Target, a DUF3347 domain-containing protein from Flavihumibacter: MAGFSILSVQAQENRNQVLSAYYQLKDALVQGDVKKVAAQAAGFIKEVKQSDLKEINPFKDALLKNAAGMEAGADINGQRKEFAVLSTTMLAFARAAKLDQQAIYVDYCPMKKTYWLSAEKAIKNPYYGATMLSCGSITDTLQ

Starting binder, a 113-residue nanobody: QVQLVESGGGLVQPGRSLRLSCAASGYTFNGGYEAWYRQAPGKQRELVASIQYNDYKIYADSVKGRFTISRDNGKNTVYLQMNSLKPEDTAVYYCNVGANKYWGQGTQVTVSS

Backbone model:
Amino acid sequence: MAGFSILSVQAQENRNQVLSAYYQLKDALVQGDVKKVAAQAAGFIKEVKQSDLKEINPFKDALLKNAAGMEAGADINGQRKEFAVLSTTMLAFARAAKLDQQAIYVDYCPMKKTYWLSAEKAIKNPYYGATMLSCGSITDTLQ
Amino acid sequence: QVQLVESGGGLVQPGRSLRLSCAASGYTFNGGYEAWYRQAPGKQRELVASIQYNDYKIYADSVKGRFTISRDNGKNTVYLQMNSLKPEDTAVYYCNVGANKYWGQGTQVTVSS
Repeated sequence: MAGFSILSVQAQENRNQVLSAYYQLKDALVQGDVKKVAAQAAGFIKEVKQSDLKEINPFKDALLKNAAGMEAGADINGQRKEFAVLSTTMLAFARAAKLDQQAIYVDYCPMKKTYWLSAEKAIKNPYYGATMLSCGSITDTLQ
Repeated sequence: QVQLVESGGGLVQPGRSLRLSCAASGYTFNGGYEAWYRQAPGKQRELVASIQYNDYKIYADSVKGRFTISRDNGKNTVYLQMNSLKPEDTAVYYCNVGANKYWGQGTQVTVSS
């Protein structure tokens, strides 16, 4: 298990870390917890800044700007508006960087007319949380 | 079948303007992510501008203040207004819709005296 194995593991972790942080941020929005969303946004910002993927470069400033808006957000509605922009940027990044070693479900909320990404087939709507948890549908799968 | 029709490219002198259009068929704009990329000879393709949820817009630093992205969802068309063109803007410009899902064939923009 030479240095190639260690380097391969490091490259795999970098490829997945931004997406994993995105999913934690999404889940905090499902819960509707403003403080938890802010904490997860800070974690997402850290992962974007640390990413060595060249494919992030066209998206990096936008990801950081919208996540900073979520971190500083005073209420859940403002945080969800920022997340809508962040989610469409994440979709473009996920396709460009081929982050789909495991399936990525592209979900659409018809009430908000926007998208989010999920690791799970189950619909847990981050724009409405418990108010309309199962509102939405999978419109594409990256695999 | 999704089809993207790019238009508006050409040869212009420095300081002039062009307007690129990209009309989609088989795909309905629904407030997602549309973008323009460009690729100059010997260089990697780069993002020029994107427009996404709620018309949030992002520009490459090299074009900020000179280029404007817009779209008309009723016409399924995304536009790039390119003002104050420079020789460095010479490239093939590619329309992108659906957050990198669909790409146009590209339209040549050449800025030369």

The site was a mostly helical face of the target, including Ala62, Lys65, Asn66 and the stretch from Ala84 to Ala96, along with loop residues Pro58 and Phe59 and strand residues Thr114, Tyr115 and Asp140. Numbering runs sequentially along each chain, not by an antibody scheme. All structures and binding changes were computed predictions, not measurements.

At the start, the binder's CDR1 placed Tyr33 against target Thr88 and Ala92, CDR2 gathered around target Val85, and CDR3 met target Ala92 and Arg95. Framework Leu47 rested on target Pro58, and CDR3's Lys101 formed a salt bridge with target Asp140.

Under Tyr53Leu, in CDR2, the predicted interface became much weaker. The tyrosine had lain against target Ala84, Val85 and Thr114, and leucine no longer reached Thr114. Binder Gln52 also lost its packing with target Val85, while binder Asn100 picked up target Arg95. With CDR2 arranged this way, the ring's reach probably mattered.

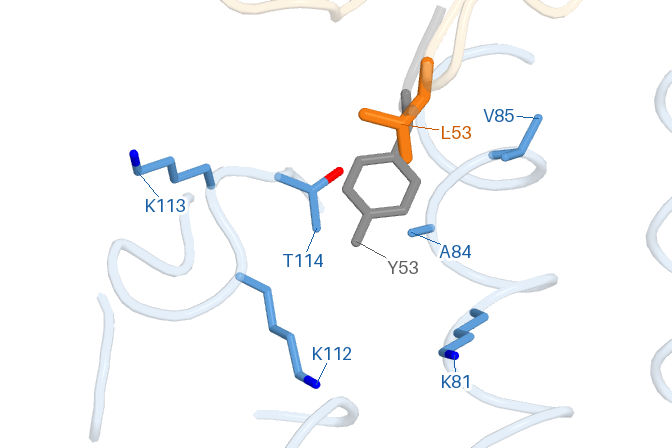
Tyr53Leu near target Ala84, Val85 and Thr114, with the old side chain gray, the new one orange and target residues blue. Dashes in these pictures mark polar contacts in a single prediction; the text counts only contacts that most of the models share.

Within CDR1, Tyr33Lys sharply decreased predicted affinity. Tyrosine had covered target Thr88 and Ala92, whereas the lysine variant could not be placed reliably on the target. A flexible, charged chain was probably a poor substitute for a flat ring over these small residues.

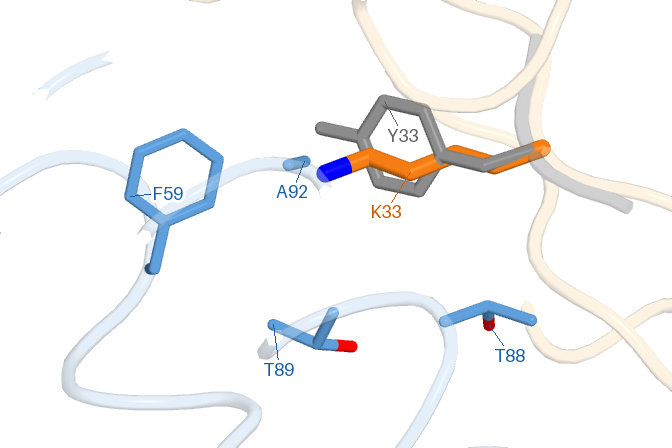
Tyr33Lys, laid onto the earlier design's pose, with target Phe59, Thr88 and Ala92.

Modelling placed Tyr33Gln far below the running best, still the starting design. Again no dependable pose replaced the ring's contacts with target Thr88 and Ala92. Since glutamine is neutral, the shared problem seemed to be lost aromatic surface more than charge.

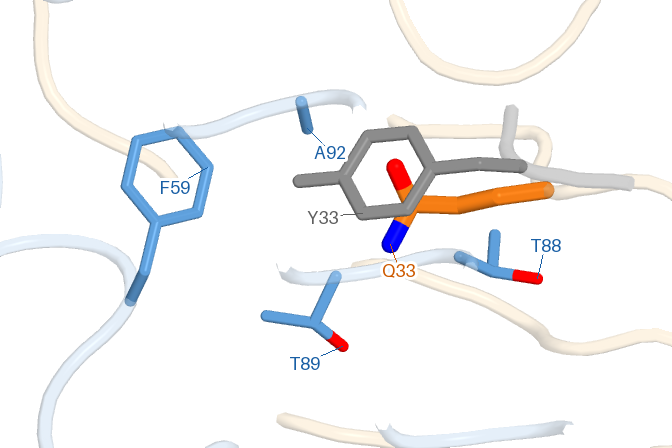
Tyr33Gln with target Phe59, Thr88, Thr89 and Ala92.

Incorporating Gly98Glu in CDR3 reduced predicted affinity. The backbone hydrogen bond to target Arg95 survived, but the glutamate gained no salt bridge, and binder Gln52 lost its packing against target Val85. The added side chain apparently offered nothing to offset the cost of accommodating it.

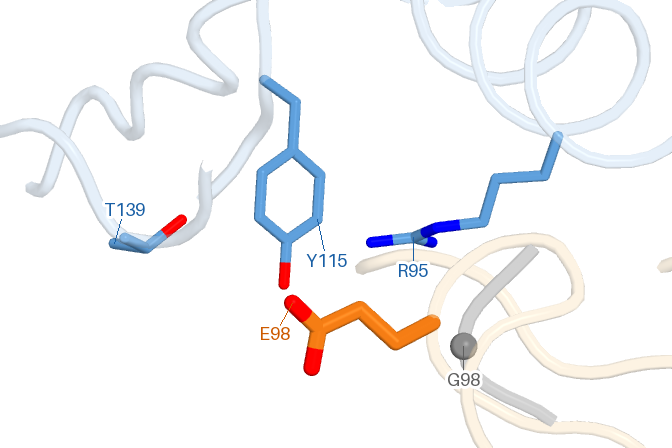
Gly98Glu with target Arg95, Tyr115 and Thr139.

Under Ala99Ser, next along CDR3, the computed interface became far weaker. Alanine had nestled against target Leu91 and Ala92 while its backbone hydrogen-bonded to Arg95. With serine, the binding geometry was uncertain. A hydroxyl is costly to bury without a partner, which may have made it unsuitable for this nonpolar spot.

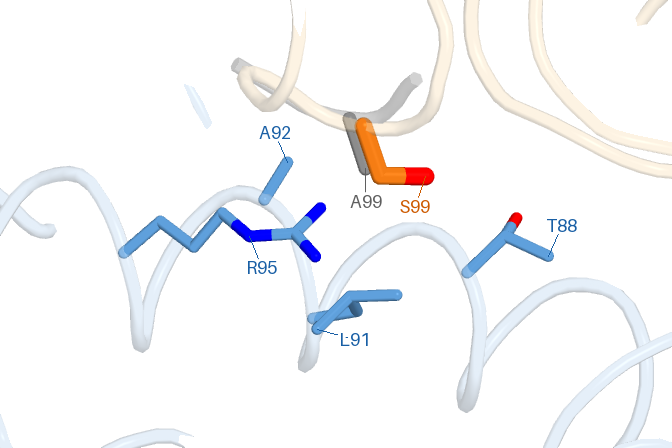
Ala99Ser with target Leu91, Ala92 and Arg95.

At the same position, Ala99Gly decreased expected affinity. Glycine kept the backbone bond to target Arg95 but gave up Leu91 and Ala92. Elsewhere, binder Tyr33 gained target Phe59, and binder Gln52 lost target Val85. Together, the serine and glycine variants suggested that alanine's plain methyl group supplied useful hydrophobic packing.

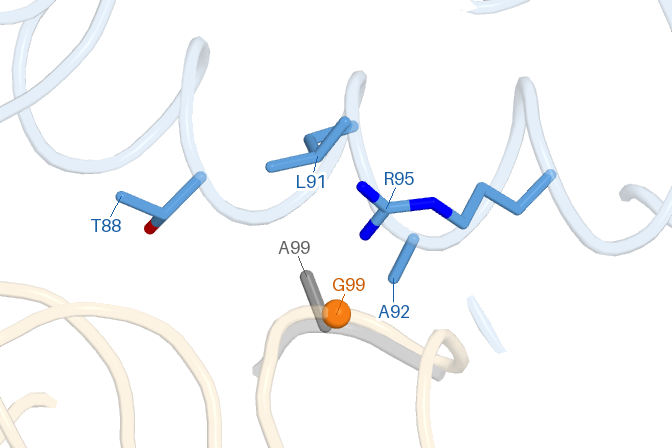
Ala99Gly with target Thr88, Leu91, Ala92 and Arg95.

The prediction for Asn100Tyr, also in CDR3, placed it above the running best. Asparagine had touched only target Ala92, hydrogen-bonding to its backbone. Tyrosine gave up that bond and spread across target Phe59, Ala92, Arg95 and Ala96. The broader packing probably outweighed the lost polar contact, and the mutation was carried forward.

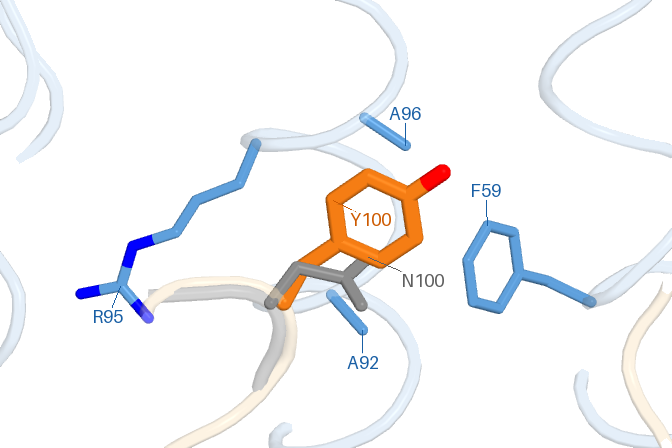
Asn100Tyr with target Phe59, Ala92, Arg95 and Ala96.

Adding Gly31Asp in CDR1 reduced modelled affinity relative to the new running best. Glycine had only grazed target Lys113, and aspartate did the same, forming no salt bridge despite its opposite charge. The contacts did not explain the drop.

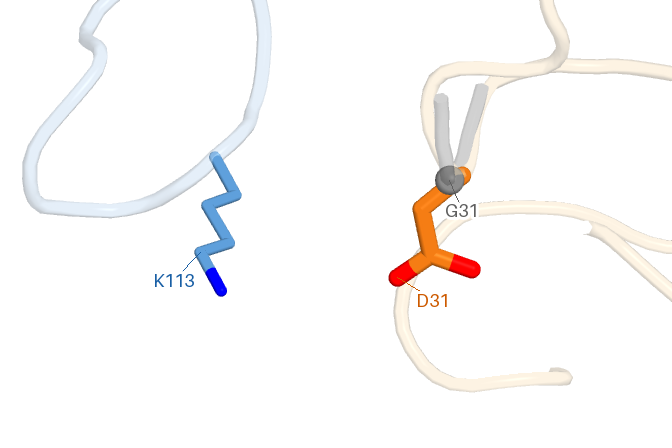
Gly31Asp with target Lys113.

Under Asn30Ser + Gln52Phe + Asn54Asp, the predicted interface became stronger. In CDR2, Gln52 had touched target Val85 and hydrogen-bonded to Thr88 and Thr89, whereas phenylalanine lay against target Ala62 and Thr89. Binder Asn54 had lacked a steady partner, but aspartate formed a salt bridge with target Lys65 and touched Val85. In CDR1, position 30 stayed peripheral, with serine just brushing target Tyr115.

Neighbouring contacts shifted too. Binder Tyr33 traded target Thr88 for Phe59, and binder Tyr53 now met target Thr88 in place of Thr114. Binder Tyr56 moved from target Val85 to Ala62, which binder Ile58 released. The new ring and the charge pair were both plausible contributors, though no mutation could be credited alone. All three were carried forward.

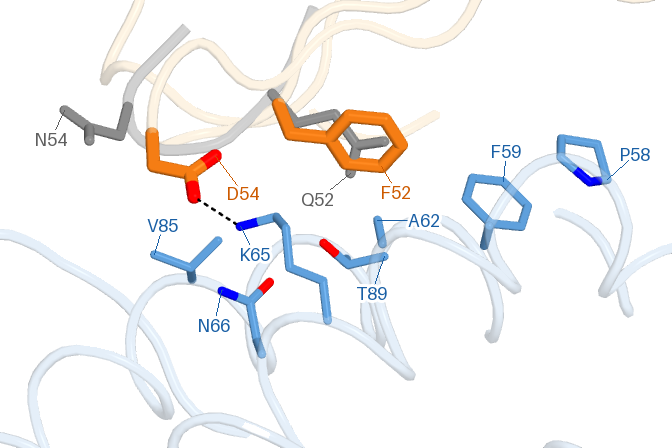
Gln52Phe and Asn54Asp, the old binder laid onto the new pose, with target Ala62, Lys65, Val85 and Thr89.

Across CDR1 and CDR2, Gly32Trp + Tyr53Asn + Asp54Ser greatly decreased predicted affinity, leaving no trustworthy pose. It put a bulky ring where glycine had skimmed target Thr88, removed the ring lying on target Ala84, Val85 and Thr88, and took away the charge paired with target Lys65. Any of these could have been responsible.

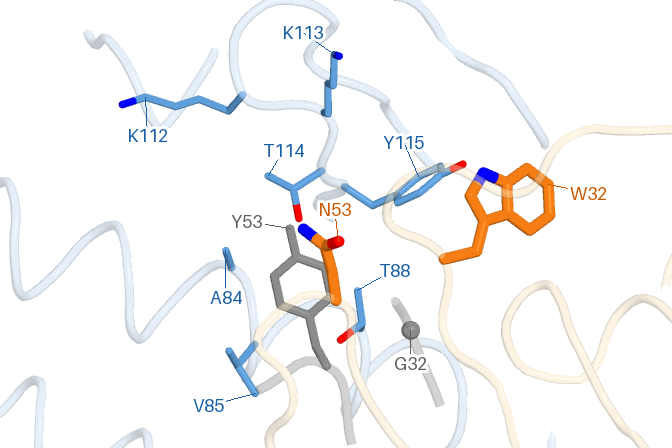
Tyr53Asn and Gly32Trp with target Ala84, Val85, Thr88 and Tyr115.

Computation put Gly98Arg far below the running best. Glycine's backbone had bonded to target Arg95, but the variant's placement was too uncertain to assign contacts. Repulsion from Arg95 may have contributed, yet glutamate had also lost ground here, so limited room or a need for glycine's flexibility better fitted both results.

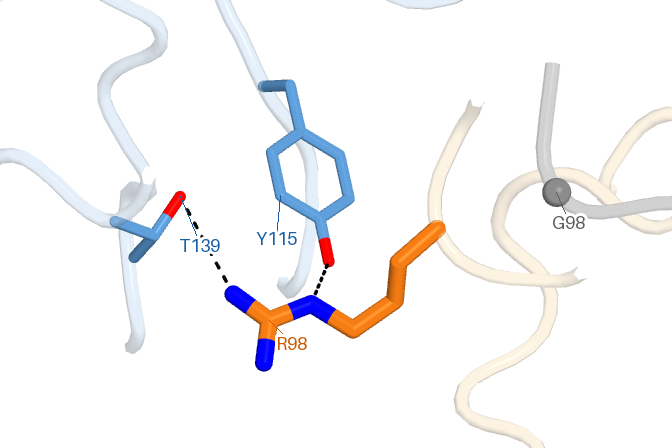
Gly98Arg with target Tyr115 and Thr139.

Incorporating Phe52Trp in CDR2 cut expected affinity steeply. Phenylalanine had fitted against target Ala62 and Thr89, while tryptophan yielded no reliable complex. Being aromatic was not enough, perhaps because the larger ring system did not fit between those residues.

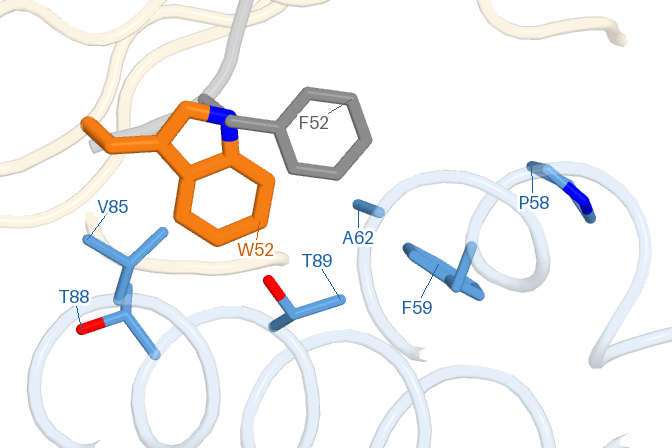
Phe52Trp with target Phe59, Ala62, Val85 and Thr89.

Under Phe52Asp, the modelled interface became much weaker, and the pose was unresolved. A short carboxylate could hardly replace the ring's packing with target Ala62 and Thr89, and would probably pay a penalty for shedding water there.

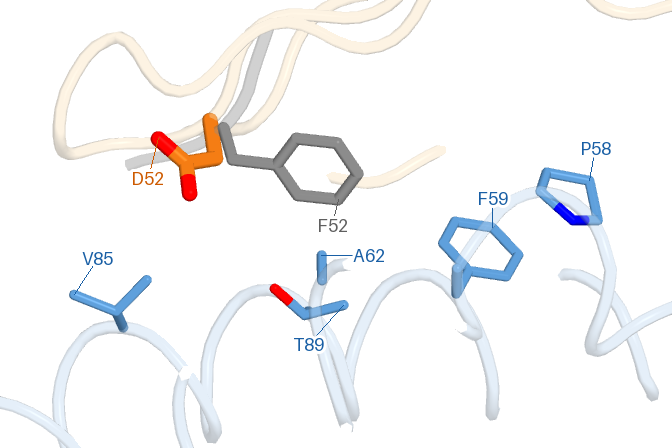
Phe52Asp, laid onto the earlier design's pose, with target Phe59, Ala62 and Thr89.

Within CDR2, Phe52Arg + Tyr53Arg + Asp54Tyr lowered predicted affinity by a wide margin, with no convincing placement. The rings facing target Ala62, Val85 and their neighbours became positive side chains, and the partner of target Lys65 disappeared. Lost packing and repulsion near that lysine were both plausible, but could not be separated.

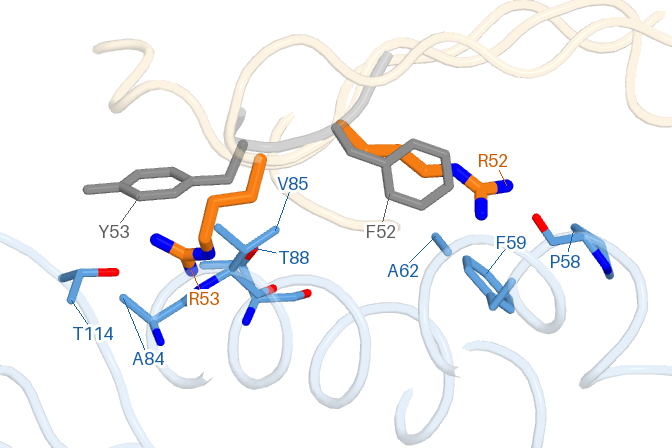
Phe52Arg and Tyr53Arg, laid onto the earlier design's pose, with target Ala62, Ala84, Val85 and Thr88.

Modelling of Tyr100Asn, which restored the original CDR3 residue, placed it far below the running best. Asparagine recovered its hydrogen bond to the backbone of target Ala92 and touched Ala92 and Arg95, but lost Phe59 and Ala96. This supported the idea that the ring's coverage was worth more than the bond, even after CDR2 had changed.

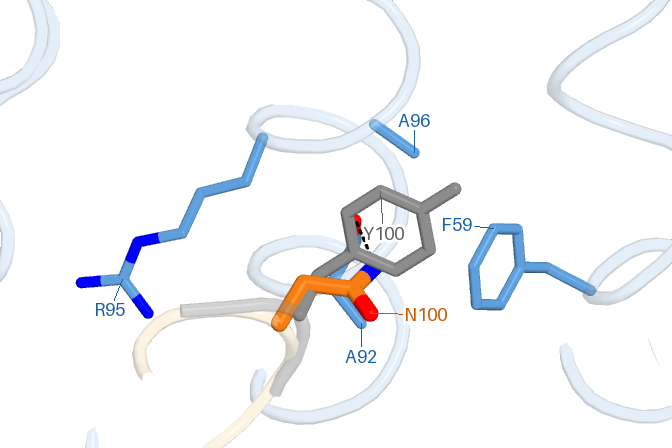
Tyr100Asn with target Phe59, Ala92, Arg95 and Ala96.

Incorporating Tyr53Leu, this time between binder Phe52 and Asp54, boosted predicted affinity, and the mutation was kept. Tyrosine had contacted target Ala84, Val85 and Thr88. Leucine held only Val85, but binder Asp54 gained a hydrogen bond to target Asn66. The same mutation had been strongly disfavored in the starting design. Now there was no contact with target Thr114 to lose, and the smaller side chain may have let the aspartate settle more favorably.

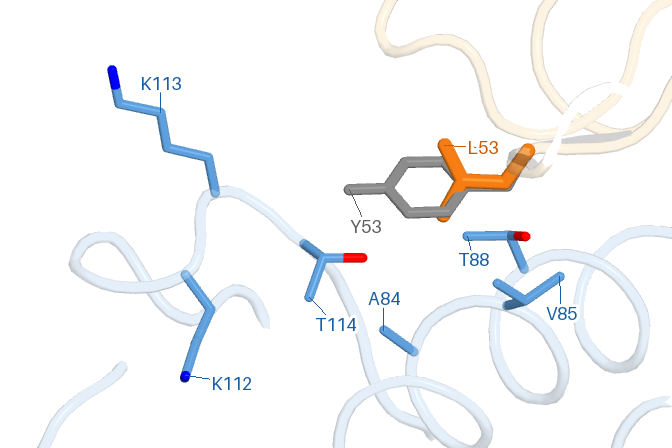
Tyr53Leu with target Ala84, Val85, Thr88 and Thr114.

The best design overall carried Asn30Ser + Gln52Phe + Tyr53Leu + Asn54Asp + Asn100Tyr. Its interface was confidently modelled and predicted to be far better than the starting one.

Final sequence: QVQLVESGGGLVQPGRSLRLSCAASGYTFSGGYEAWYRQAPGKQRELVASIFLDDYKIYADSVKGRFTISRDNGKNTVYLQMNSLKPEDTAVYYCNVGAYKYWGQGTQVTVSS

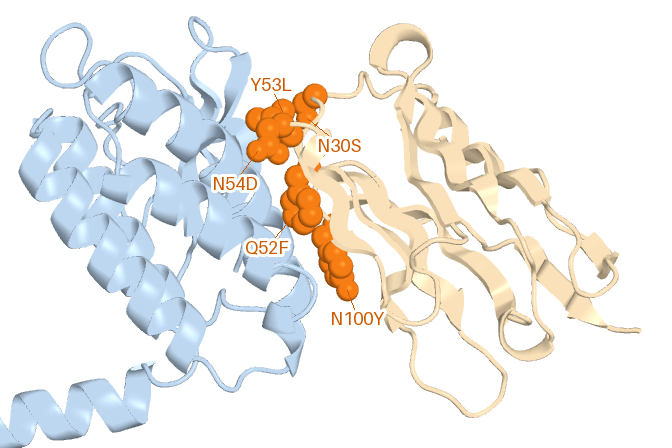
The whole final complex, with the target pale blue, the binder pale orange and side chains that differ from the start as orange spheres.

Against this target, the predictions favored well-sized nonpolar side chains on the helical face, supported by polar contacts. In CDR1, that meant Tyr33 over target Phe59 and Ala92. In CDR3, it meant Gly98 and Ala99 offering their backbones to target Arg95, the alanine's methyl against target Leu91 and Ala92, and Tyr100 reaching target Phe59 and Ala96. In CDR2, they favored Phe52 against target Ala62 and Thr89, together with Asp54 facing target Lys65 and Asn66. Leu53 on target Val85 was preferred only once its neighbours had changed, so a rejected mutation can merit retesting. Binder Leu47 and Lys101 kept their contacts but were never varied.

The predictions argued against replacing the binder's rings at 33, 52 and 100 with charged or amide side chains, enlarging 52 to tryptophan, putting long charged residues at 98 or aspartate at 31, and removing the methyl at 99 or making it polar.